# Designing a minibinder against phosphopantetheine adenylyltransferase

Target, a bacterial phosphopantetheine adenylyltransferase: MRTALYPGSFDPVTYGHLDIIARAAPHFDRLVVAVFDRPNRRLRFDGAQRVALLREATSGLARVDVQPYHTLTVDYARAIGASVIVRGLRSPADLAAEQPIAQHNRVMAPDIETFFLIAAPHHAACSASIVREIAALGGDVTSLVPPHVAAALRNVGAEA

Starting binder, 63 residues in three helices: MTIKELIKEALPHIEEMGDFDAIQLAMAVLKYPGFSEEEKQEAADAIKARFIKHGESTEIFDQ

Computed backbone of the complex, before any changes:
């Protein structure tokens, strides 16, 4: 059984994330989309909200599981028996940040590989942080996130 | 290449990192036994400066 881990904040999940999930999942028996759950004042949604948004967004995908975690990614990968960490790259700047992280993860856990998937061109400028900024300014994010996520973003500003 | 050297290669990109990657890097610095206390402090200070600038909690560095 080959298990892969796709870690991140997912605050919130975007179509860019979902593209990576859908493209990664067929290569493994199980893909765990791992929501990093530590306090951070910049987060729009708490961990439970981010997990729920992801679970709804991935409900139609076989072999995809959504779980929170709060440890080093390599420690969590070992705990669930994952042999692969999946990350997306939107730009050369992403690679510059991600490469040394992947390298030190491999030194800490030599039996866990990092696979990079190149973002589709139409997702290359899309990030959760851009989505949050557009939504905070009252902008339309429906081309960037699923409808339930767009609705959740509108409600955060009203309910604070 | 050592874990220490690899972490130091990531530090110039700390401002471009998403919060997830930055927090993971901080955790790696604090837990890697190959850093001396002085080396931990130097790396942690650089990462902490980003956390402060971005309004993030620095409690992770108090442990």
């Amino acid at each position: 059984m080959r298990t892969a881990l796709y870690p991140g904040s997912f605050d919130p999940v975007t179509y860019g994330h979902l593209d990576i999930i859908a493209r990664a999942a067929p290569h493994f028996d199980r893909l765990v989309v791992a929501v990093f759950d530590r306090p951070n004042r910049r987060l729009r949604f708490d961990g439970a909200q981010r997990v729920a948004l992801l679970r709804e967004a991935t409900s139609g995908l076989a072999r995809v599981d959504v779980q929170p975690y709060h440890t080093l990614t390599v420690d969590y990968a070992r705990a669930i028996g994952a042999s692969v960490i999946v990350r997306g790259l939107r730009s050369p700047a992403d690679l510059a940040a991600e490469q040394p992280i992947a390298q030190h993860n491999r030194v800490m856990a030599p039996d866990i590989e990092t696979f990079f998937l190149i973002a589709a061109p139409h997702h290359a400028a899309c990030s959760a942080s851009i989505v949050r900024e557009i939504a905070a300014l009252g902008g339309d994010v429906t081309s960037l996130v699923p409808p339930h996520v767009a609705a959740a973003l509108r409600n955060v500003g009203a309910e604070a | 290449m050592t874990i220490k050297e690899l972490i130091k290669e990531a530090l110039p990109h700390i401002e471009e990192m998403g919060d997830f990657d930055a927090i993971q890097l901080a955790m790696a610095v604090l837990k890697y036994p190959g850093f001396s206390e002085e080396e931990k402090q130097e790396a942690a200070d650089a990462i902490k400066a980003r956390f402060i600038k971005h309004g993030e909690s620095t409690e992770i560095f108090d442990q």

The site on the target includes a pocket lined by Pro7, Gly8, Phe36 and Arg87, a basic loop from Arg38 to Arg42, a stretch from Thr71 to Thr73, and a helix bearing Ile101 and His104. In the starting binder, helix 2 places Phe20 in the pocket, while helix 1 leans against the target helix.

All structures and binding effects here are computed rather than measured, and each outcome reflects how a predicted interface is rated.

## Round 1: D21I/I23Q/G34N

D21I/I23Q/G34N is predicted to be neutral, so the starting design remains the current lead. Binder Asp21, on helix 2, forms a salt bridge with target Arg87 but lies near the like charge of target Glu98. Isoleucine rests against Glu98 and removes both attraction and repulsion, which may cancel. Binder Gln23 touches target Phe36 as the isoleucine did, and loop position 34 makes no steady contact.

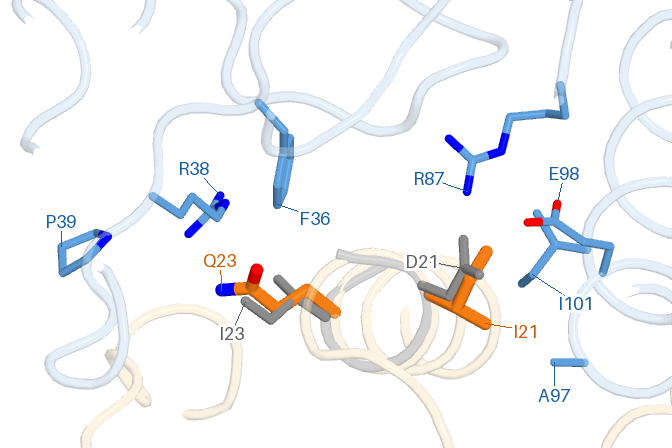
D21I and I23Q near target Phe36, Arg87 and Glu98, with old side chains in gray, new ones in orange and target residues in blue. Dashes in these pictures mark polar contacts in a single prediction; the text follows the consensus of the predictions, so the two can differ.

## Round 2: H13I/D21I/K31N

H13I/D21I/K31N ranks worse than the current lead. Binder position 13 still meets target Ala96, and Ile21 keeps contact with target Ile101 while giving up the salt bridge. Binder Lys31 lies along target Leu72, which the shorter asparagine only grazes. That lost reach may contribute, though the three substitutions cannot be separated.

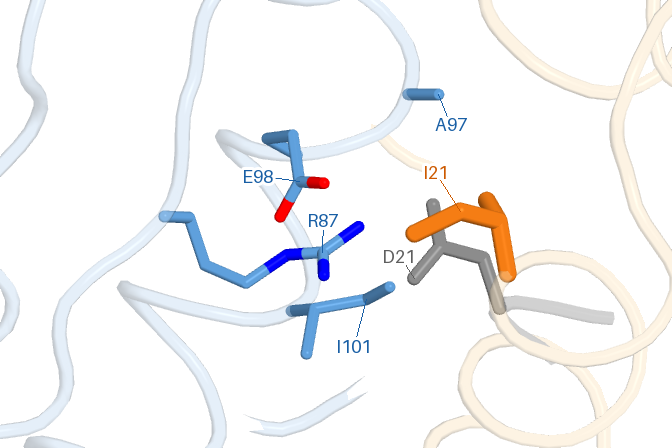
D21I among target Arg87, Ala97, Glu98 and Ile101.

## Round 3: F20H/G55L/I60V

The predicted effect of F20H/G55L/I60V is negative. The variant has no reliable placement, so only the old contacts offer clues. Binder Phe20 sits against target Pro7, Gly8, Phe36 and Arg87, and a smaller, more polar histidine may suit that pocket less well. In the binder's tail, Ile60 touches target Arg38 and Gly55 brushes target Arg41, so those changes could also matter.

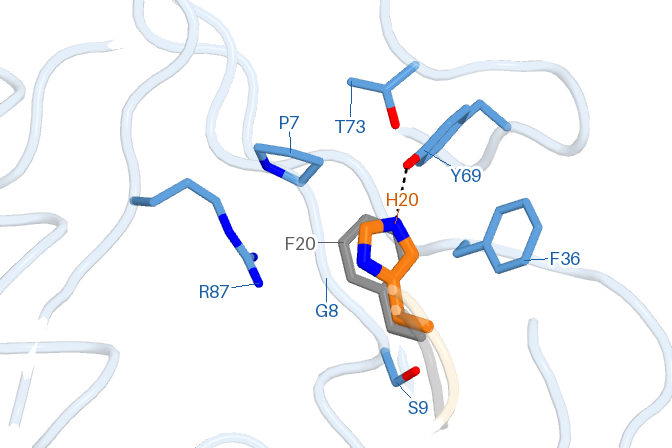
F20H with target Pro7, Gly8, Phe36 and Arg87.

## Round 4: A10V/D19E/F20Y

A10V/D19E/F20Y is predicted to be deleterious, and the modelled complex is uncertain. In the current lead, binder Ala10 contacts target Pro100, while binder Asp19 hydrogen-bonds to target Asn40 and pairs with target Arg42. Each substitution enlarges a side chain already at the interface, including the ring in the pocket, so any of them could disturb the fit.

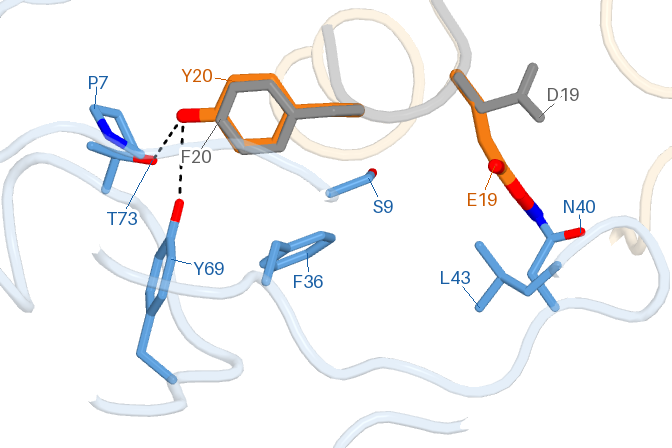
F20Y and D19E beside target Pro7, Phe36, Asn40 and Tyr69.

## Round 5: E9L/D19H/A28M

With E9L/D19H/A28M the ranking is about the same, and the current lead stays. Binder His19 keeps the hydrogen bond to target Asn40 but loses the salt bridge. On helix 2, binder Met28 reaches target Ile101 and His104, where alanine offers little contact, and this may offset the loss. Binder position 9 remains peripheral.

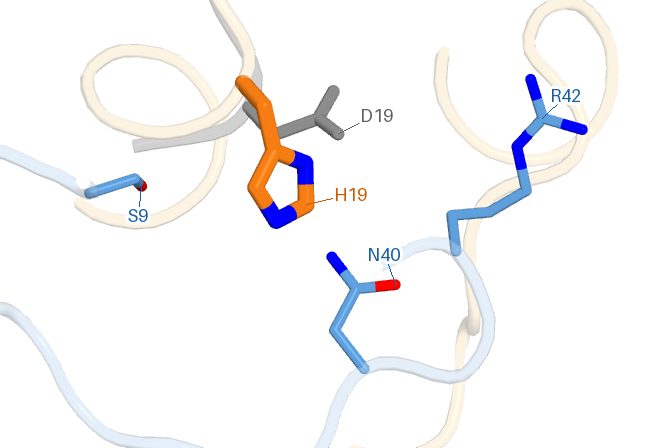
D19H next to target Ser9, Asn40 and Arg42.

## Round 6: I3V/Q24E/I60N

I3V/Q24E/I60N ranks worse and yields no dependable structure of the complex. Binder Gln24 hydrogen-bonds to the backbone of target Thr71 and Thr73 and to the Thr73 side chain. Glutamate has a similar shape but lacks the amide's donor group, which plausibly breaks this network. The other substitutions alter binder Ile3, against target His104 and Val107, and binder Ile60, against target Arg38.

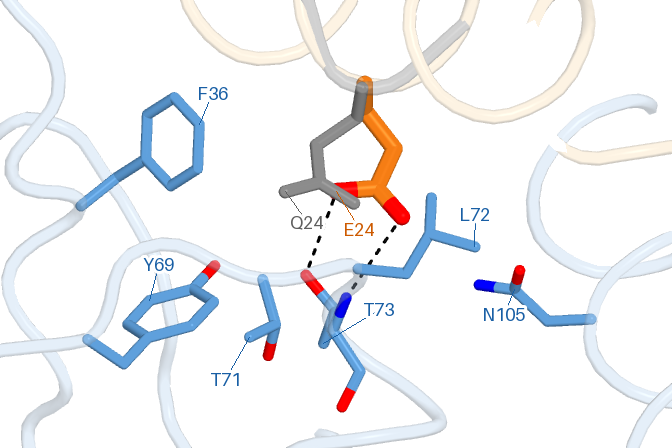
Q24E facing target Thr71, Leu72 and Thr73.

## Round 7: L6F/E9N/D19S

L6F/E9N/D19S has essentially no predicted effect and is not kept. Binder Phe6 retains contact with target His104 but not Gln103, and binder Asn9 stays marginal. Binder Ser19 loses both the hydrogen bond and the salt bridge to the basic loop. Either these are dispensable, or new contacts elsewhere, such as binder Ala28 and Tyr32 with target Met108, compensate.

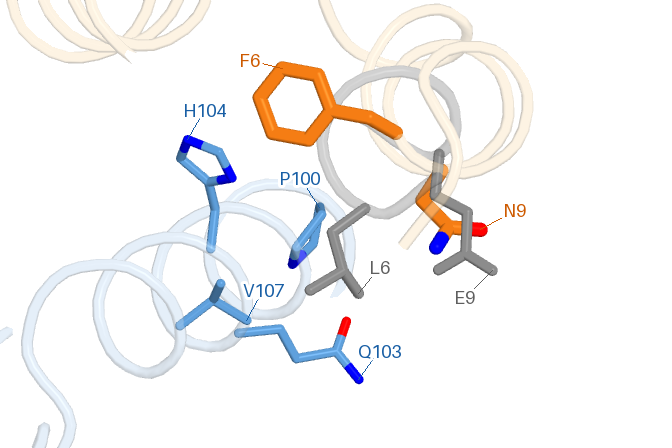
L6F and E9N alongside target Pro100, Gln103, His104 and Val107.

## Round 8: I14V/D21I/I23Q

I14V/D21I/I23Q is predicted to be beneficial and becomes the current lead. Binder Ile21 trades the mixed electrostatics of aspartate for packing against target Ala97 and Glu98. Binder Gln23 stays on target Phe36 and adds a hydrogen bond to the backbone of target Pro39, which an isoleucine side chain cannot make. Elsewhere, binder Leu25 meets target Ile101, and binder Glu59 pairs with target Arg38.

Round 1 shares D21I/I23Q and is neutral, so the difference lies in adding I14V or omitting G34N. Neither position steadily touches the target, so direct contacts do not explain it.

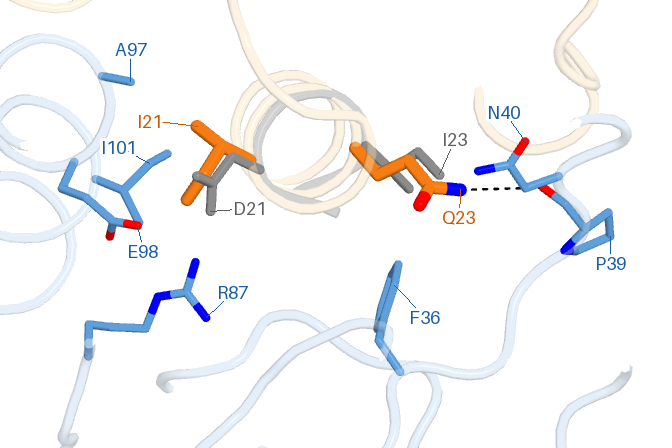
D21I and I23Q with target Phe36, Pro39, Ala97 and Glu98.

## Round 9: F20W/S57D/E59S

For F20W/S57D/E59S the predicted effect is negative. Binder Trp20 keeps the pocket contacts, reaches target Thr73 and hydrogen-bonds to target Tyr69. However, binder Gln23 and Gln24 lose their bonds to the backbone of target Pro39 and Thr71, respectively, perhaps because the larger ring nudges helix 2. Binder Ser59 drops the salt bridge to target Arg38, while binder position 57 stays on target Pro39. Extra contacts at one position need not improve the whole interface.

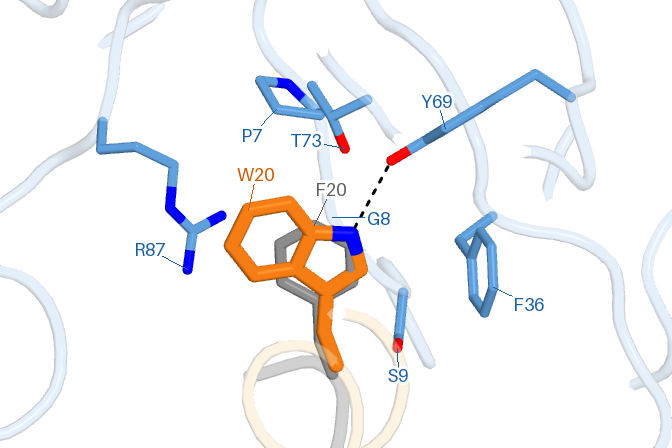
F20W surrounded by target Pro7, Phe36, Tyr69, Thr73 and Arg87.

## Round 10: F20Y/K31F/E56D

F20Y/K31F/E56D ranks far worse, with no trustworthy binding geometry. In the current lead, binder Lys31 forms a salt bridge with target Asp75, which phenylalanine cannot maintain. Binder Glu56, lying against target Asn40 and Arg42, is shortened, and the ring in the pocket gains a hydroxyl. The costs may add up across these separate patches.

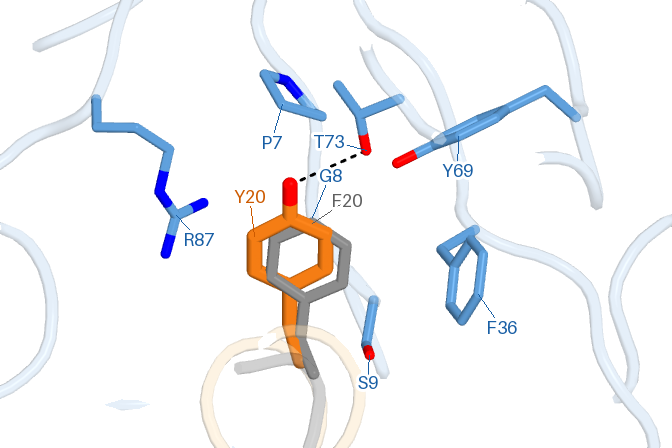
F20Y amid target Pro7, Gly8, Phe36, Tyr69 and Thr73.

## Round 11: I7E/F20S/E56M

I7E/F20S/E56M is predicted to be strongly deleterious, and the binder cannot be placed reliably. Serine is much too small to fill the space occupied by binder Phe20, making an empty pocket a likely cause. Binder Glu56 also loses its charge beside the target's basic loop. Binder Ile7 has no steady target contact in the current lead, but a charge there might unsettle the binder's own fold.

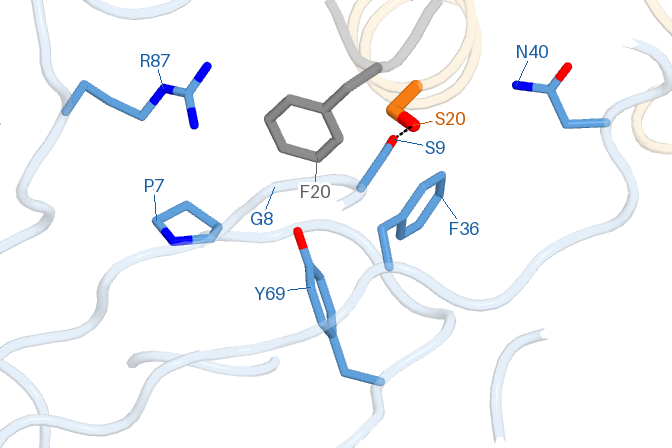
F20S near target Pro7, Gly8, Phe36 and Arg87.

## Round 12: F20V/L25F/S57N

F20V/L25F/S57N has a large negative predicted effect and leaves the docking uncertain. Valine keeps binder position 20 hydrophobic but lacks the reach and flat face of a ring, so hydrophobicity alone may be insufficient. A bulkier residue at binder position 25 could also crowd target Ile101, and asparagine replaces binder Ser57 next to target Pro39.

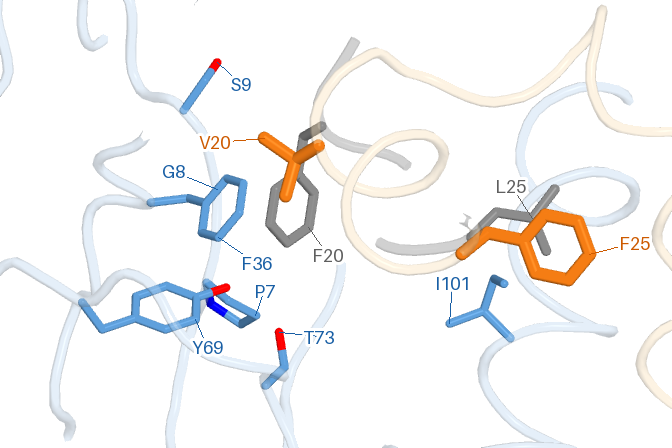
F20V and L25F with target Pro7, Phe36, Thr73 and Ile101.

## Round 13: M17Q/K31M/E59D

The variant M17Q/K31M/E59D ranks worse. Binder Gln17 gains contact with target Ala97, and binder Met31 lies against target Leu72 and His104, but the salt bridge to target Asp75 is gone. Binder Asp59 no longer holds target Arg38, and binder Asp19 loses its pairing with target Arg42. Hydrogen bonds to the backbone of target Pro39 and Thr71 also disappear. The added packing apparently fails to repay these polar losses.

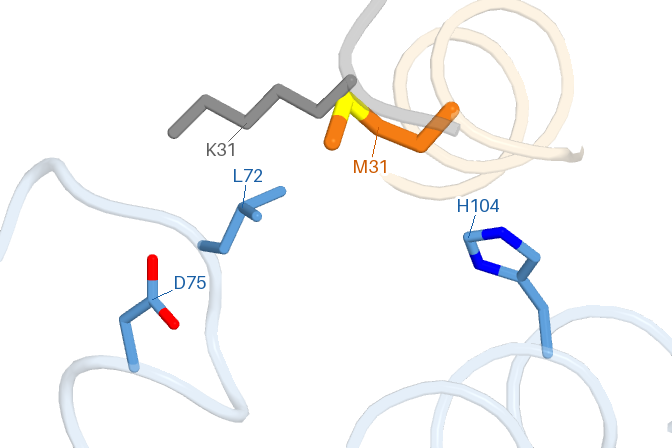
K31M beside target Leu72, Asp75 and His104.

## Round 14: D19P/Q24N/L25I

The predicted effect of D19P/Q24N/L25I is strongly negative, and no credible arrangement of the complex emerges. Asparagine keeps the amide of binder Gln24 but is one carbon shorter, possibly too short to bond with target Thr71 and Thr73. Proline removes the polar side chain of binder Asp19 and constrains the backbone just before helix 2. Isoleucine reshapes binder position 25 where it meets target Ile101.

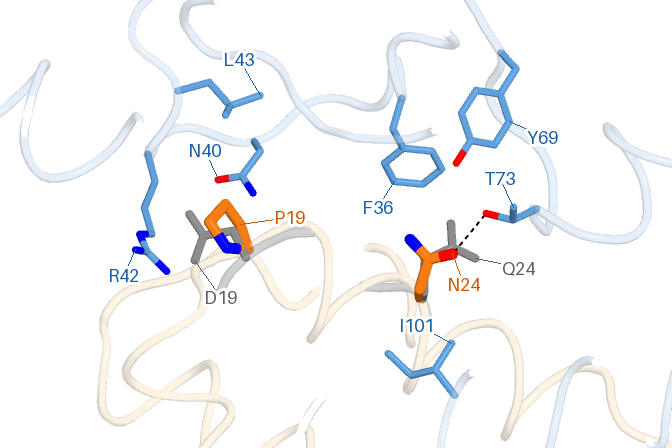
Q24N and D19P near target Asn40, Arg42, Thr73 and Ile101.

## Round 15: L6K/Q23I/E59K

L6K/Q23I/E59K is predicted to be deleterious. Restoring binder Ile23 preserves contact with target Phe36 but removes the hydrogen bond to target Pro39. Binder Lys59 reverses the charge that paired with target Arg38 and no longer engages the target. Since binder position 6 still touches target Gln103, the losses at the basic loop seem the likelier explanation.

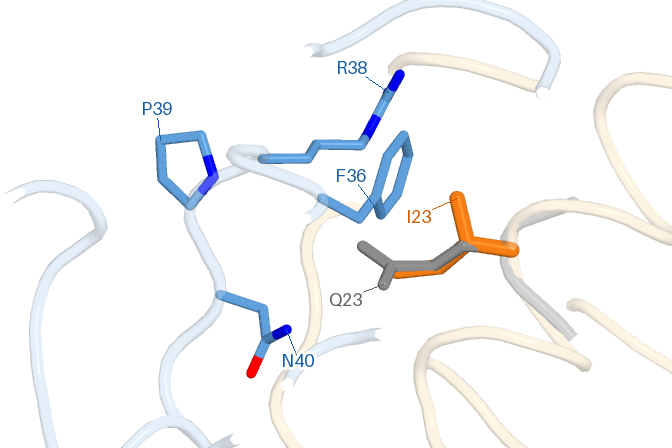
Q23I next to target Phe36, Arg38, Pro39 and Asn40.

## Round 16: E15D/E39Q/E42S

E15D/E39Q/E42S ranks far better and is carried forward as the current lead. None of these binder glutamates steadily contacts the target beforehand, but the binder now shifts position. Its Asp15, on helix 1, forms a salt bridge with target Arg38. On helix 3, the backbone of binder Gln39 hydrogen-bonds to target His104, which binder Ser42 just brushes.

Helix 2 also gains contacts, with binder Gln24, Leu25 and Ala28 meeting target Ile101, His104 and Met108, respectively. Binder Ile3 and Leu6 give up contacts with that target helix. Removing negative charge from helix 3 may let it approach the target, but no single substitution can be credited.

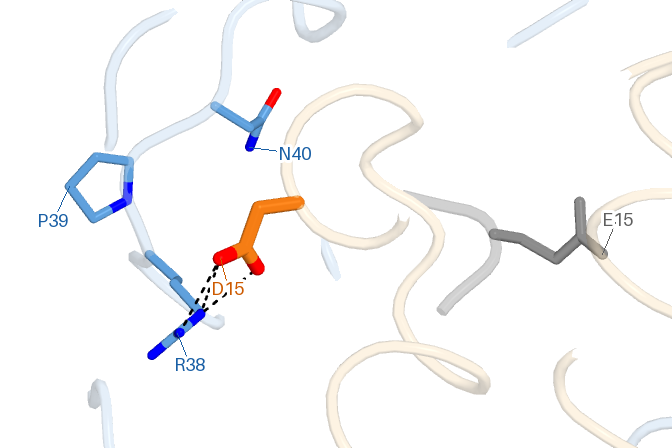
E15D with target Arg38, Pro39 and Asn40, the old binder superimposed on the new pose.

## Round 17: M17L/F20Y/Q24M

M17L/F20Y/Q24M is predicted to be highly deleterious. Binder Tyr20 stays in the pocket and adds hydrogen bonds to target Tyr69 and Thr73, while binder Leu17 meets target Ala97. Binder Met24 touches target Phe36 and Ile101 but cannot reproduce glutamine's hydrogen bonds. The binder shifts again, and its Asp15 loses target Arg38. Loss of the glutamine network is a plausible cause, although every variant containing F20Y fares poorly.

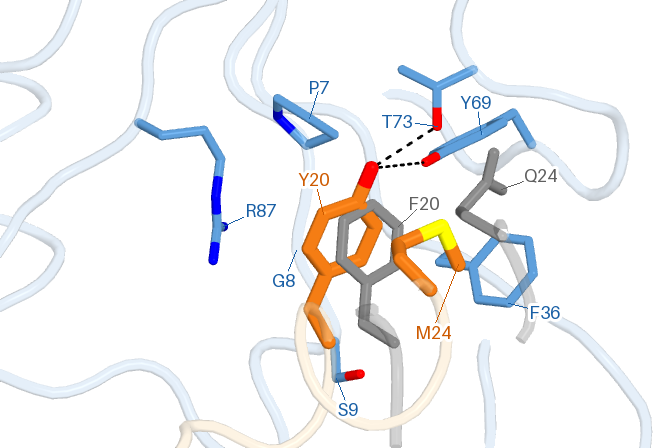
F20Y and Q24M among target Phe36, Tyr69, Thr73 and Arg87.

## The final design and what the target wants

The best design comes from round 16. It carries I14V/E15D/D21I/I23Q/E39Q/E42S, ranks far better than the start and has a confidently predicted interface.

Final sequence: MTIKELIKEALPHVDEMGDFIAQQLAMAVLKYPGFSEEQKQSAADAIKARFIKHGESTEIFDQ

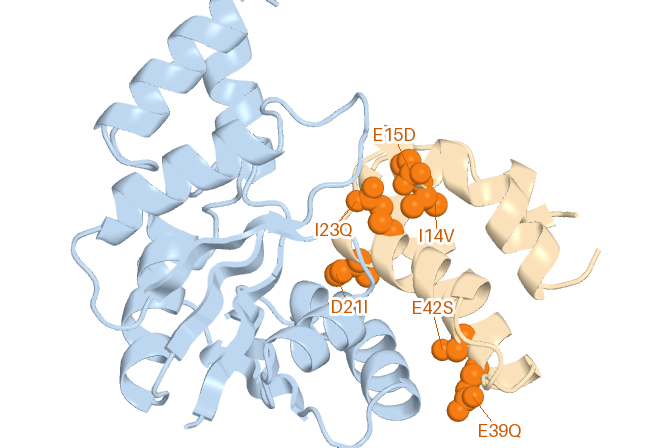
The whole final complex, with the target in pale blue, the binder in pale orange and side chains that differ from the start as orange spheres.

The predictions favor an interface built on binder helix 2, with phenylalanine at position 20 to fill the pocket and glutamine at 24 to hydrogen-bond with target Thr71 and Thr73. Around them, nonpolar binder residues Ile21, Leu25, Ala28 and Phe35 cover the target helix, while binder Gln23 and Met27 lie against target Phe36.

At the edges, the predictions favor complementary charges: binder Asp15 with target Arg38, binder Glu56 with target Arg42, and binder Lys31 with target Asp75. Uncharged residues at binder positions 39 and 42 accompany the approach of helix 3 to target His104. Binder position 19 appears more tolerant, accepting histidine or serine in the starting design.

The changes to avoid in the binder are resizing the ring at 20 or making it polar, shortening or removing the amide at 24, and removing the positive charge at 31. Replacing Glu59 also accompanies worse rankings while it pairs with target Arg38. Because substitutions always come in groups here, each of these preferences is an inference from recurring patterns and modelled contacts.